A lysine on a helix of the target, a DUF2089 family protein from Rhodothalassium salexigens, was the most distinctive residue at this site: the starting antibody Fv met it with a salt bridge, a backbone hydrogen bond and hydrophobic packing.

Target (possibly one domain of the protein): MHWDDLTDLTQGRAFTVERVRLTDSDIALEGRFEPSPLACLSAEDQVFVIYFVRCFGSIKQMEAQFGASYPTIKARLARIGEQIAIVPERRRGEGAGDPIDDLVAGRIDVDEALARLTGHRDKATIKGDDHE

Starting Fv: VH: EVQLLESGGGLEQPGGSLRLSCVVSGFTFKNKDMNWVRQAPGKGLEWVAIIEGFEDDIYHADSVKGRFTISRDDSKNTLFLQMNNLRAEDTAVYYCTTLILSFETFLTKFWGQGTLVTVSS VL: DIVMTQSPLSLPVSPGEPASISCRSTQSLLLLNRNFLDWYLQKPGQSPQLLIYLASLRASGVPDRFSGSGSGTYFTLKISRVEAEDFGVYYCVQDFSRKKTFGQGTKLEIK

Predicted complex (target, then binder):
Amino acid sequence: MHWDDLTDLTQGRAFTVERVRLTDSDIALEGRFEPSPLACLSAEDQVFVIYFVRCFGSIKQMEAQFGASYPTIKARLARIGEQIAIVPERRRGEGAGDPIDDLVAGRIDVDEALARLTGHRDKATIKGDDHE
Amino acid sequence: EVQLLESGGGLEQPGGSLRLSCVVSGFTFKNKDMNWVRQAPGKGLEWVAIIEGFEDDIYHADSVKGRFTISRDDSKNTLFLQMNNLRAEDTAVYYCTTLILSFETFLTKFWGQGTLVTVSS
Amino acid sequence: DIVMTQSPLSLPVSPGEPASISCRSTQSLLLLNRNFLDWYLQKPGQSPQLLIYLASLRASGVPDRFSGSGSGTYFTLKISRVEAEDFGVYYCVQDFSRKKTFGQGTKLEIK
């Protein structure tokens, strides 16, 4: 099942992800993970955002890419921007490498990796699936 | 604090040239659309030019096309307007401004204080 | 090009009274449920400041006595009760095309 299928099934409603399996290991992460706002966009809007990055943010190039007028591109950018929340850029914590790499290598446990990923966020979205 | 500070205005003769500068501080200048807007004495606002933030796409009003050139230097947070072949009707206060588009929480809509350009014989 | 026409061009008002300013465009500014029309106030000796964007949304810090309405080719800015700091020149501007165009301005002045 592709992510786009999940986006279609949820119909733009808010949701959480409770289980993530790393594809190159037997590690599964369970908790209450909020998906990125970008992942909650419709497939059509995700494609639009991808092209916006590939066009280096040029509205002129987006017009050409989508065969759409200047106000059409602007209106769509505005709608997408209202739907997604801007999260302040996170600092990396202790100068360590990628927490996921350290987790996969066994250098840290899940709690340590989550703490580093959630840095200045007030709470991680991990909640055990059986007992909290 | 956001500041847009225009400079470079002054008195010129018809056919002369001026270069306006606008130094920006207090917000991320890079990748932001920037505009020049002018106001002739006792008259309304007239848009002059835009340089779009990504890829620096440029558009000018028909009244100045071919004579004025907008440009930017992102390393110095500075917007420019090169004005050549000046005419009396170019006499105005020139403002630099973001002018445009908001996602309500993330875009700044700021105007400078303006710099006066006078073109007279 | 899109021509913006304001009415009235001069509006004498006593403090405490309501005011209403209209703006017409030669082309619809509505696309995808958005109207690309902004309102600015320029007080004497100052730079313009944004009041309303997308026809009806108040900019940050703008008092709720200011309201914008309208759609397509006809737009209205209303001030429910004019205060001393509201006097100046009001401009509508279209942001539908790259070539932005302003209305002529409406001078709100003490009666």
């Amino acid at each position: 099942m592709h992510w786009d299928d999940l986006t279609d099934l949820t119909q733009g409603r808010a949701f959480t992800v409770e289980r993530v399996r790393l594809t190159d290991s037997d590690i599964a992460l369970e908790g209450r993970f909020e998906p990125s706002p970008l992942a909650c966009l419709s497939a059509e809007d995700q494609v639009f955002v991808i092209y916006f990055v590939r066009c280096f943010g040029s509205i002129k190039q987006m017009e050409a890419q989508f065969g759409a007028s200047y106000p059409t591109i602007k209106a769509r950018l505005a709608r997408i921007g209202e739907q997604i929340a801007i999260v302040p850029e996170r600092r990396r914590g202790e100068g360590a490498g990628d927490p996921i790499d350290d987790l996969v290598a066994g250098r840290i446990d899940v709690d340590e990796a989550l703490a580093r990923l959630t840095g200045h966020r007030d709470k991680a979205t991990i909640k055990g699936d059986d007992h909290e | 604090e956001v500041q847009l500070l225009e400079s470079g205005g002054g008195l010129e003769q018809p056919g002369g040239s001026l270069r306006l500068s606008c130094v920006v501080s207090g917000f991320t200048f890079k990748n932001k659309d920037m505009n020049w807007v002018r106001q002739a004495p006792g008259k309304g606002l007239e848009w002059v030019a835009i340089i779009e933030g990504f890829e620096d796409d440029i558009y000018h009003a028909d009244s100045v096309k071919g004579r004025f050139t907008i440009s930017r230097d992102d390393s110095k947070n500075t917007l420019f307007l090169q004005m050549n072949n000046l005419r009396a009707e170019d006499t105005a206060v020139y403002y630099c401004t973001t002018l445009i588009l908001s996602f309500e929480t993330f875009l700044t809509k700021f105007w400078g204080q303006g710099t006066l350009v006078t073109v007279s014989s | 090009d899109i021509v913006m026409t304001q009415s009235p061009l001069s509006l004498p008002v006593s403090p405490g009274e309501p005011a209403s300013i209209s703006c017409r465009s030669t082309q619809s500014l509505l696309l995808l449920n958005r109207n690309f029309l902004d309102w600015y106030l320029q007080k004497p000796g100052q730079s313009p400041q944004l009041l309303i964007y997308l026809a009806s949304l108040r900019a940050s810090g703008v008092p709720d006595r200011f309201s914008g309405s309208g759609s397509g080719t006809y737009f209205t800015l209303k001030i429910s009760r004019v205060e001393a700091e509201d006097f100046g020149v009001y401009y509508c501007v279209q942001d539908f095309s790259r070539k932005k165009t302003f209305g002529q301005g409406t001078k709100l002045e003490i009666k």

All structures and binding outcomes here were computed, and none was checked by experiment. Numbering runs sequentially along each chain, with binder residues marked heavy or light. That lysine was target Lys74, and its salt bridge partner was light Asp95.

## Mutant 1: heavy Asp57Ser + Phe106Leu

Heavy Asp57, in CDR-H2, hydrogen-bonded to target Ser58 and lay against Lys60, while heavy Phe106, in CDR-H3, touched target Ile86. As for this pair, the binder ended up with worse predicted binding. No reliable pose emerged. Losing an acid beside a lysine or shrinking a hydrophobic contact could each have been responsible.

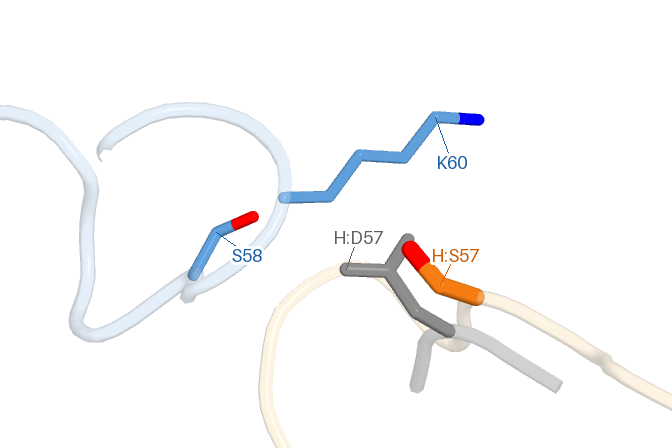
Heavy Asp57Ser near target Ser58 and Lys60, with the old side chain gray, the new one orange and target residues blue. These views use one predicted model apiece and draw its polar contacts as dashes; the text goes by what most predictions agree on, which may be fewer bonds.

## Mutant 2: heavy Phe54Gly + light Lys99Pro

Heavy Phe54, in CDR-H2, rested on target loop residues Phe56 and Gly57; light Lys99, in CDR-L3, had no consistent contact. If I had to sum up the prediction in a word, it'd be worse. The pose was uncertain. Glycine might have loosened one loop, or proline distorted the other.

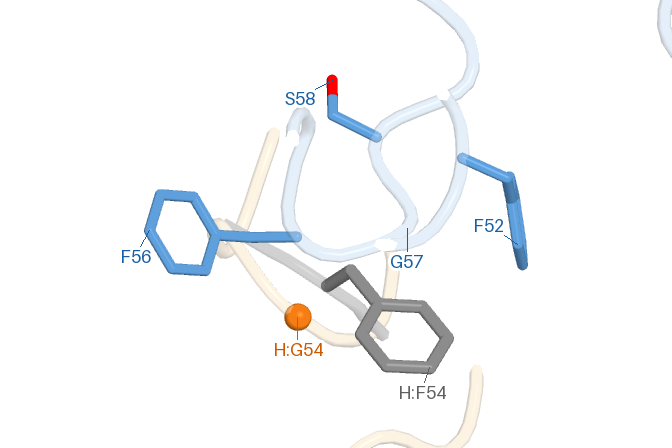
Heavy Phe54Gly laid onto the earlier pose, near target Phe56 and Gly57.

## Mutant 3: heavy Phe54Arg + light Arg98Lys

This changed the same phenylalanine along with light Arg98, which formed a salt bridge with target Glu63 and leaned on Tyr70. As a variant of the current lead, it was a weaker binder in the model, with no dependable pose. Arginine may have suited the hydrophobic contact poorly, or lysine may have missed the flat guanidinium group's fit against tyrosine.

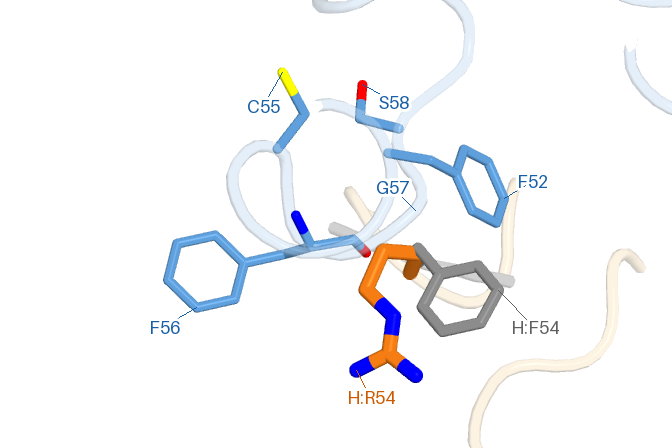
Heavy Phe54Arg laid onto the earlier pose, near target Phe56, Gly57 and Ser58.

## Mutant 4: heavy Phe54Pro

Here the ring over target Phe56 and Gly57 was swapped on its own. Once proline was introduced, the predicted interaction strengthened, and this became the current lead. Heavy Pro54 sat against target Phe56 and Ser58. I suspect it kept a compact nonpolar contact while stiffening CDR-H2, a combination neither glycine nor arginine offered.

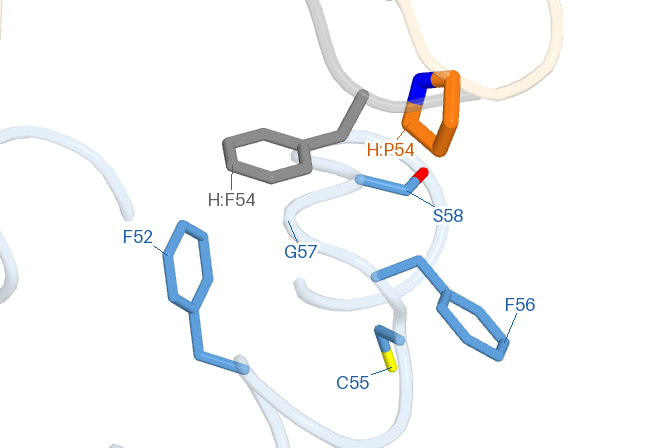
Heavy Phe54Pro beside target Phe56, Gly57 and Ser58.

## Mutant 5: light Lys100Leu

Light Lys100, in CDR-L3, hydrogen-bonded to target Tyr70 but sat near the like charge of Lys74. With leucine, the binder was predicted to hold the target less firmly. Its placement was unclear, but in this setting the hydrogen bond may have been worth more than relief from repulsion.

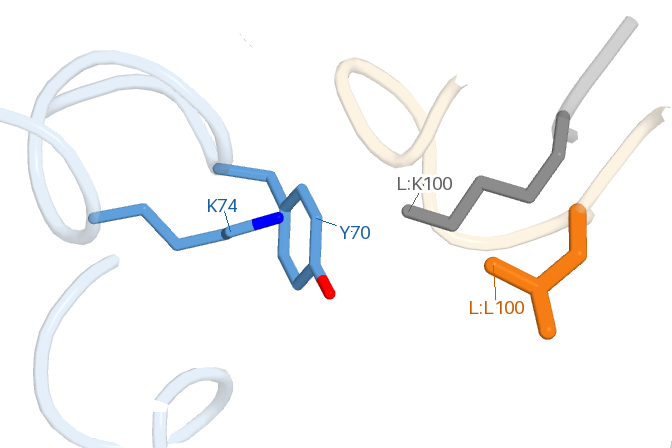
Light Lys100Leu near target Tyr70 and Lys74.

## Mutant 6: light Arg34Trp + Phe36Glu

In CDR-L1, light Arg34 lay along target Ala78 and Arg79 and paired with Glu82, while light Phe36 covered target Lys74 and Ala75. The binder ended up far worse in predicted binding, without a convincing pose. The swaps removed a salt bridge and put a charge where a ring had covered nonpolar surface; either could have hurt.

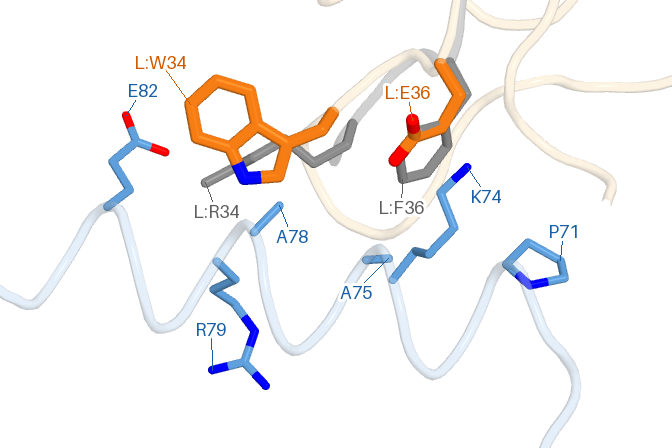
Light Arg34Trp + Phe36Glu laid onto the earlier pose, near target Lys74, Ala75, Ala78 and Glu82.

## Mutant 7: light Leu32Val + Phe96Ile

Light Leu32 touched target Ala75 and Arg76, and light Phe96 rested on target Pro71. My summary of this prediction would be much worse. No trustworthy pose came out. Both replacements were smaller and beta-branched, so they may have fallen short of the helix, and aromatic rings tend to suit proline.

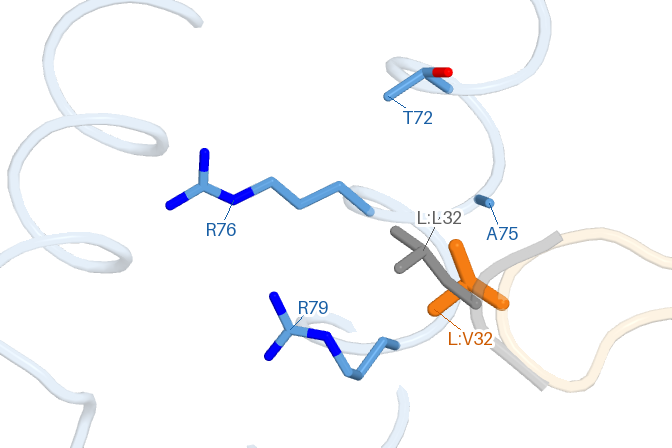
Light Leu32Val near target Thr72, Ala75 and Arg76.

## Mutant 8: light Arg34Trp + Lys100Ile

These swaps replaced the light-chain partners of target Glu82 and Tyr70. The variant was modelled as about as effective as the current lead, which stayed. The pose shifted: light Trp34 spread over target Ala75, Ala78, Arg79 and Glu82, light Ile100 made no lasting contact, and heavy Leu101 picked up target Lys74. New packing perhaps offset the lost polar bonds. Tryptophan being tolerated here cast suspicion on light Phe36Glu in mutant 6.

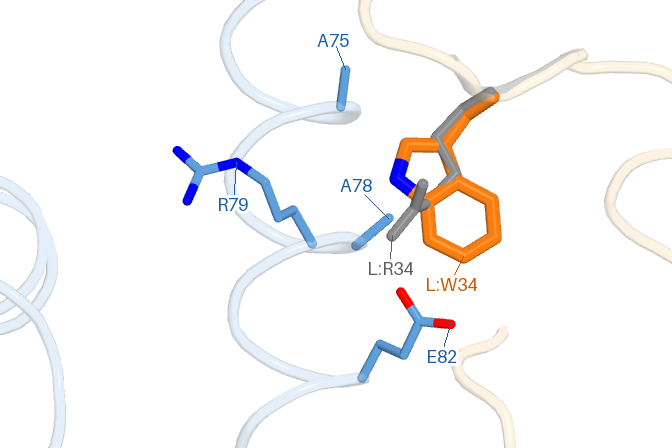
Light Arg34Trp near target Ala75, Ala78, Arg79 and Glu82, with the old binder laid onto the new pose.

## Mutant 9: light Arg34Lys + Ser97Thr

Light Arg34 supplied the salt bridge to target Glu82, whereas light Ser97 only grazed target Tyr70. Once both swaps were in, the computed interaction strengthened, giving a new lead. Light Lys34 kept the bridge and added target Ala75 to its packing, light Thr97 remained marginal, and heavy Glu55 gained a hydrogen bond to target Ser58. Lysine may have fitted the helix more snugly, though neither swap was tested alone.

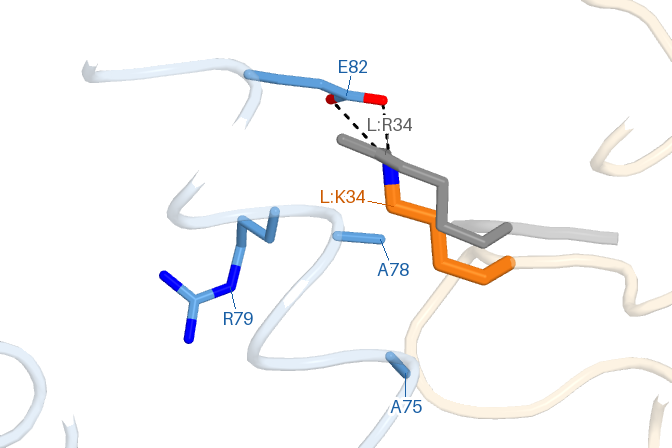
Light Arg34Lys near target Ala75, Ala78, Arg79 and Glu82.

## Mutant 10: heavy Ile58Thr + light Leu31Ala

Heavy Ile58 had no regular target contact, and light Leu31 touched target Pro71 and Thr72. With these swaps, the binder held the target more firmly in the model, and both were carried forward. Light Ala31 touched only Pro71, and heavy Thr58 still made no contact. The contacts did not explain the gain, though less bulk might have let CDR-L1 settle better.

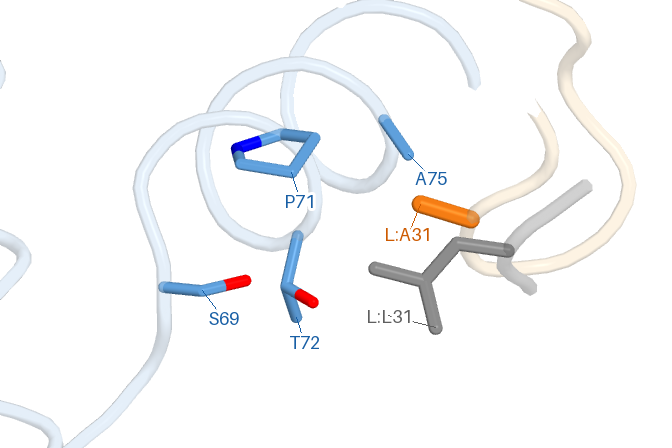
Light Leu31Ala near target Pro71 and Thr72.

## Mutant 11: light Lys34Trp + Phe36Tyr

Light Lys34 lay over target Ala75 and Ala78 and bridged to Glu82; light Phe36 covered target Pro71, Lys74 and Ala75. Predicted binding ended up far worse. Light Trp34 kept the packing without the salt bridge, and light Tyr36 added hydrogen bonds to the backbone of target Lys74 and Ala75. Given mutant 8, I suspected the tyrosine, whose hydroxyl may have cost more to bury than those bonds repaid.

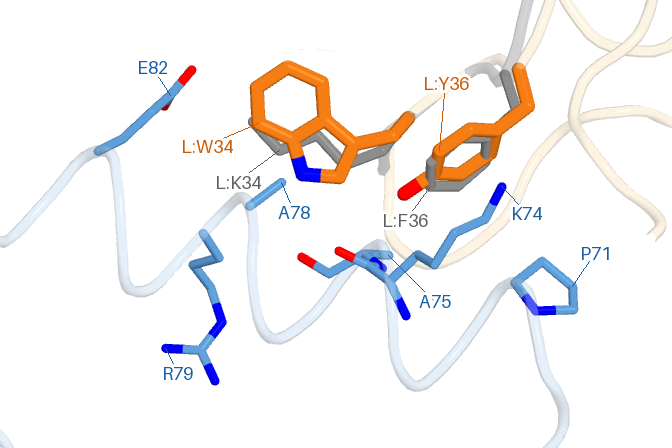
Light Lys34Trp + Phe36Tyr near target Lys74, Ala75, Ala78 and Glu82.

## Mutant 12: heavy Thr105Ser + light Arg98Tyr

Heavy Thr105 touched target Ile86, and light Arg98 engaged target Glu63 and Tyr70. In a word, the prediction was worse. Heavy Ser105 lost its contact. Light Tyr98 still touched both partners, but a hydrogen bond replaced the salt bridge. Either loss could have outweighed a new contact between heavy Glu55 and target Gln61.

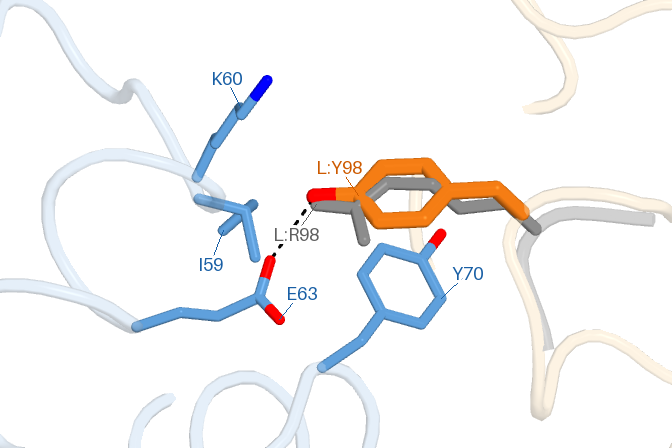
Light Arg98Tyr near target Glu63 and Tyr70.

## Mutant 13: heavy Ile100Gln + Glu104Ser

Neither CDR-H3 residue had a stable contact with the target. This variant was predicted to bind about as well as the current lead and was not kept. Heavy Gln100 gained a hydrogen bond to target Tyr70, while heavy Ser104 stayed unengaged. The new bond perhaps only replaced one with water.

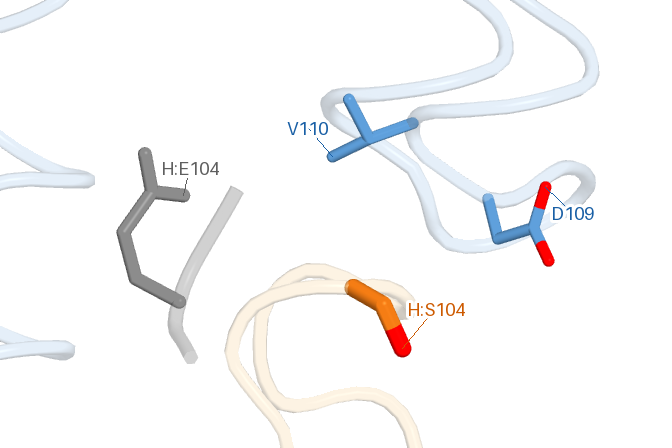
Heavy Glu104Ser near target Asp109 and Val110, with the old binder laid onto the new pose.

## Mutant 14: heavy Ser102Ala + light Leu54Asp

Both old residues just brushed target Ala78. Once the swaps were introduced, the modelled interaction stayed about as strong, so the lead stood. The pose moved, with heavy Ala102 skimming target Lys74 and Ala78 and light Asp54 out of steady contact. Light Leu32 gained target Arg76, possibly offsetting the loss of the salt bridge from light Lys34 to target Glu82.

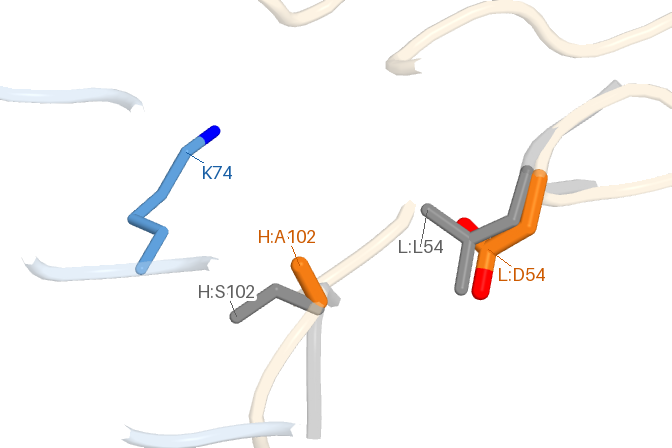
Heavy Ser102Ala + light Leu54Asp near target Lys74, with the old binder laid onto the new pose.

## Mutant 15: light Phe36Tyr + Phe96Tyr

Both rings rested on target Pro71, and light Phe36 also covered target Lys74 and Ala75. With two added hydroxyls, the binder was expected to hold the target far less firmly, and no clear pose formed. This fitted a dislike of polar groups at light 36, although the second swap could have contributed.

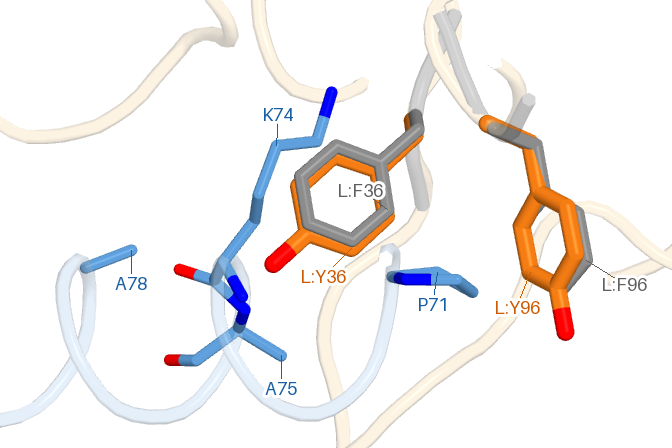
Light Phe36Tyr + Phe96Tyr laid onto the earlier pose, near target Pro71, Lys74 and Ala75.

## Mutant 16: light Arg98Trp

Here the arginine spanning target Glu63 and Tyr70 was changed alone. The binder ended up with far worse predicted binding. Light Trp98 hardly reached Tyr70, the salt bridge vanished, and heavy Glu55 lost its hydrogen bond to target Ser58. Alongside the lysine and tyrosine mutants, this suggested that arginine's charge and shape both mattered.

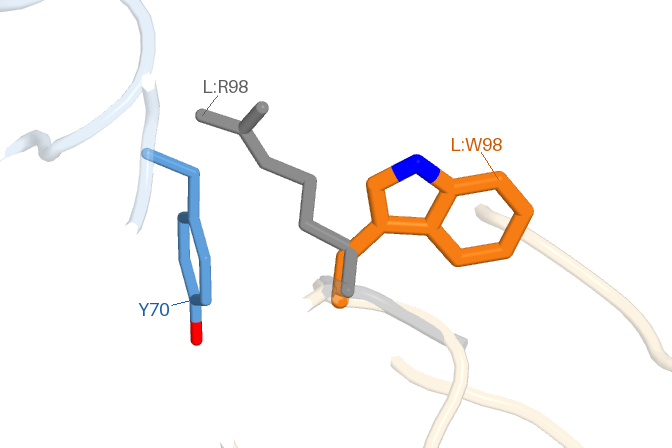
Light Arg98Trp near target Tyr70, with the old binder laid onto the new pose.

## Mutant 17: heavy Ser102Thr

Heavy Ser102 made only glancing contact with target Ala78. My one word for this prediction would be neutral, and the lead stayed. Heavy Thr102 had no persistent contact, so the position probably contributed little.

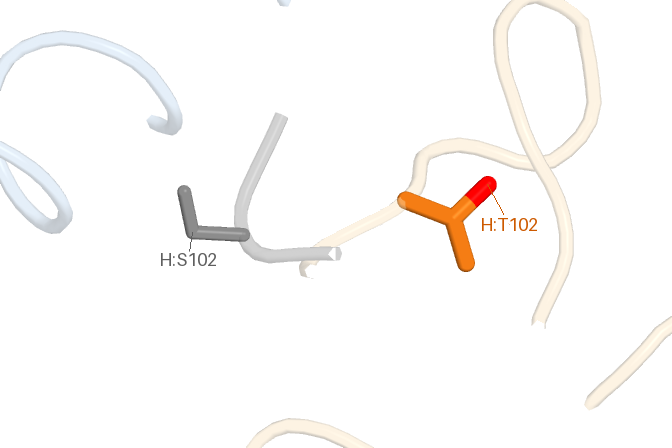
Heavy Ser102Thr, with the old binder laid onto the new pose and no target residue close enough to draw.

## What the predictions favored

The best design was mutant 10, carrying heavy Phe54Pro + Ile58Thr and light Leu31Ala + Arg34Lys + Ser97Thr. Its predicted binding was far better than the start's, with moderate confidence in the interface.

Final Fv: VH: EVQLLESGGGLEQPGGSLRLSCVVSGFTFKNKDMNWVRQAPGKGLEWVAIIEGPEDDTYHADSVKGRFTISRDDSKNTLFLQMNNLRAEDTAVYYCTTLILSFETFLTKFWGQGTLVTVSS VL: DIVMTQSPLSLPVSPGEPASISCRSTQSLLALNKNFLDWYLQKPGQSPQLLIYLASLRASGVPDRFSGSGSGTYFTLKISRVEAEDFGVYYCVQDFTRKKTFGQGTKLEIK

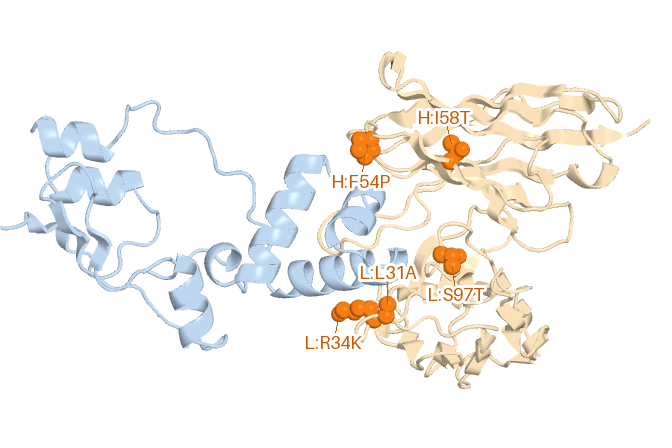
The final complex, with the target pale blue, the binder pale orange and side chains changed from the start as orange spheres.

The predictions favored a nonpolar cover for target Pro71, Lys74 and Ala75: phenylalanines at light 36 and 96, leucine at light 32, and room for alanine at light 31. Charged partners surrounded it. Light Arg98 with target Glu63 had the clearest support, while light Asp95 with target Lys74 was never varied. Light Lys34 with target Glu82 and light Lys100 with target Tyr70 were favored, though similar predicted binding was possible without those bonds.

On the heavy chain, the models preferred proline at 54 against target Phe56. Heavy Glu55 and Asp57 met the polar stretch from target Ser58 to Gln61, and heavy Phe103 and Thr105 covered target Leu77 and Ile86.

The clearest thing to avoid was an aromatic replacement for light Arg98. Polar groups at light 36 and smaller branched residues at light 32 and 96 also looked unfavorable, though only paired swaps tested them. Extra hydrogen bonds did not guarantee better predicted binding.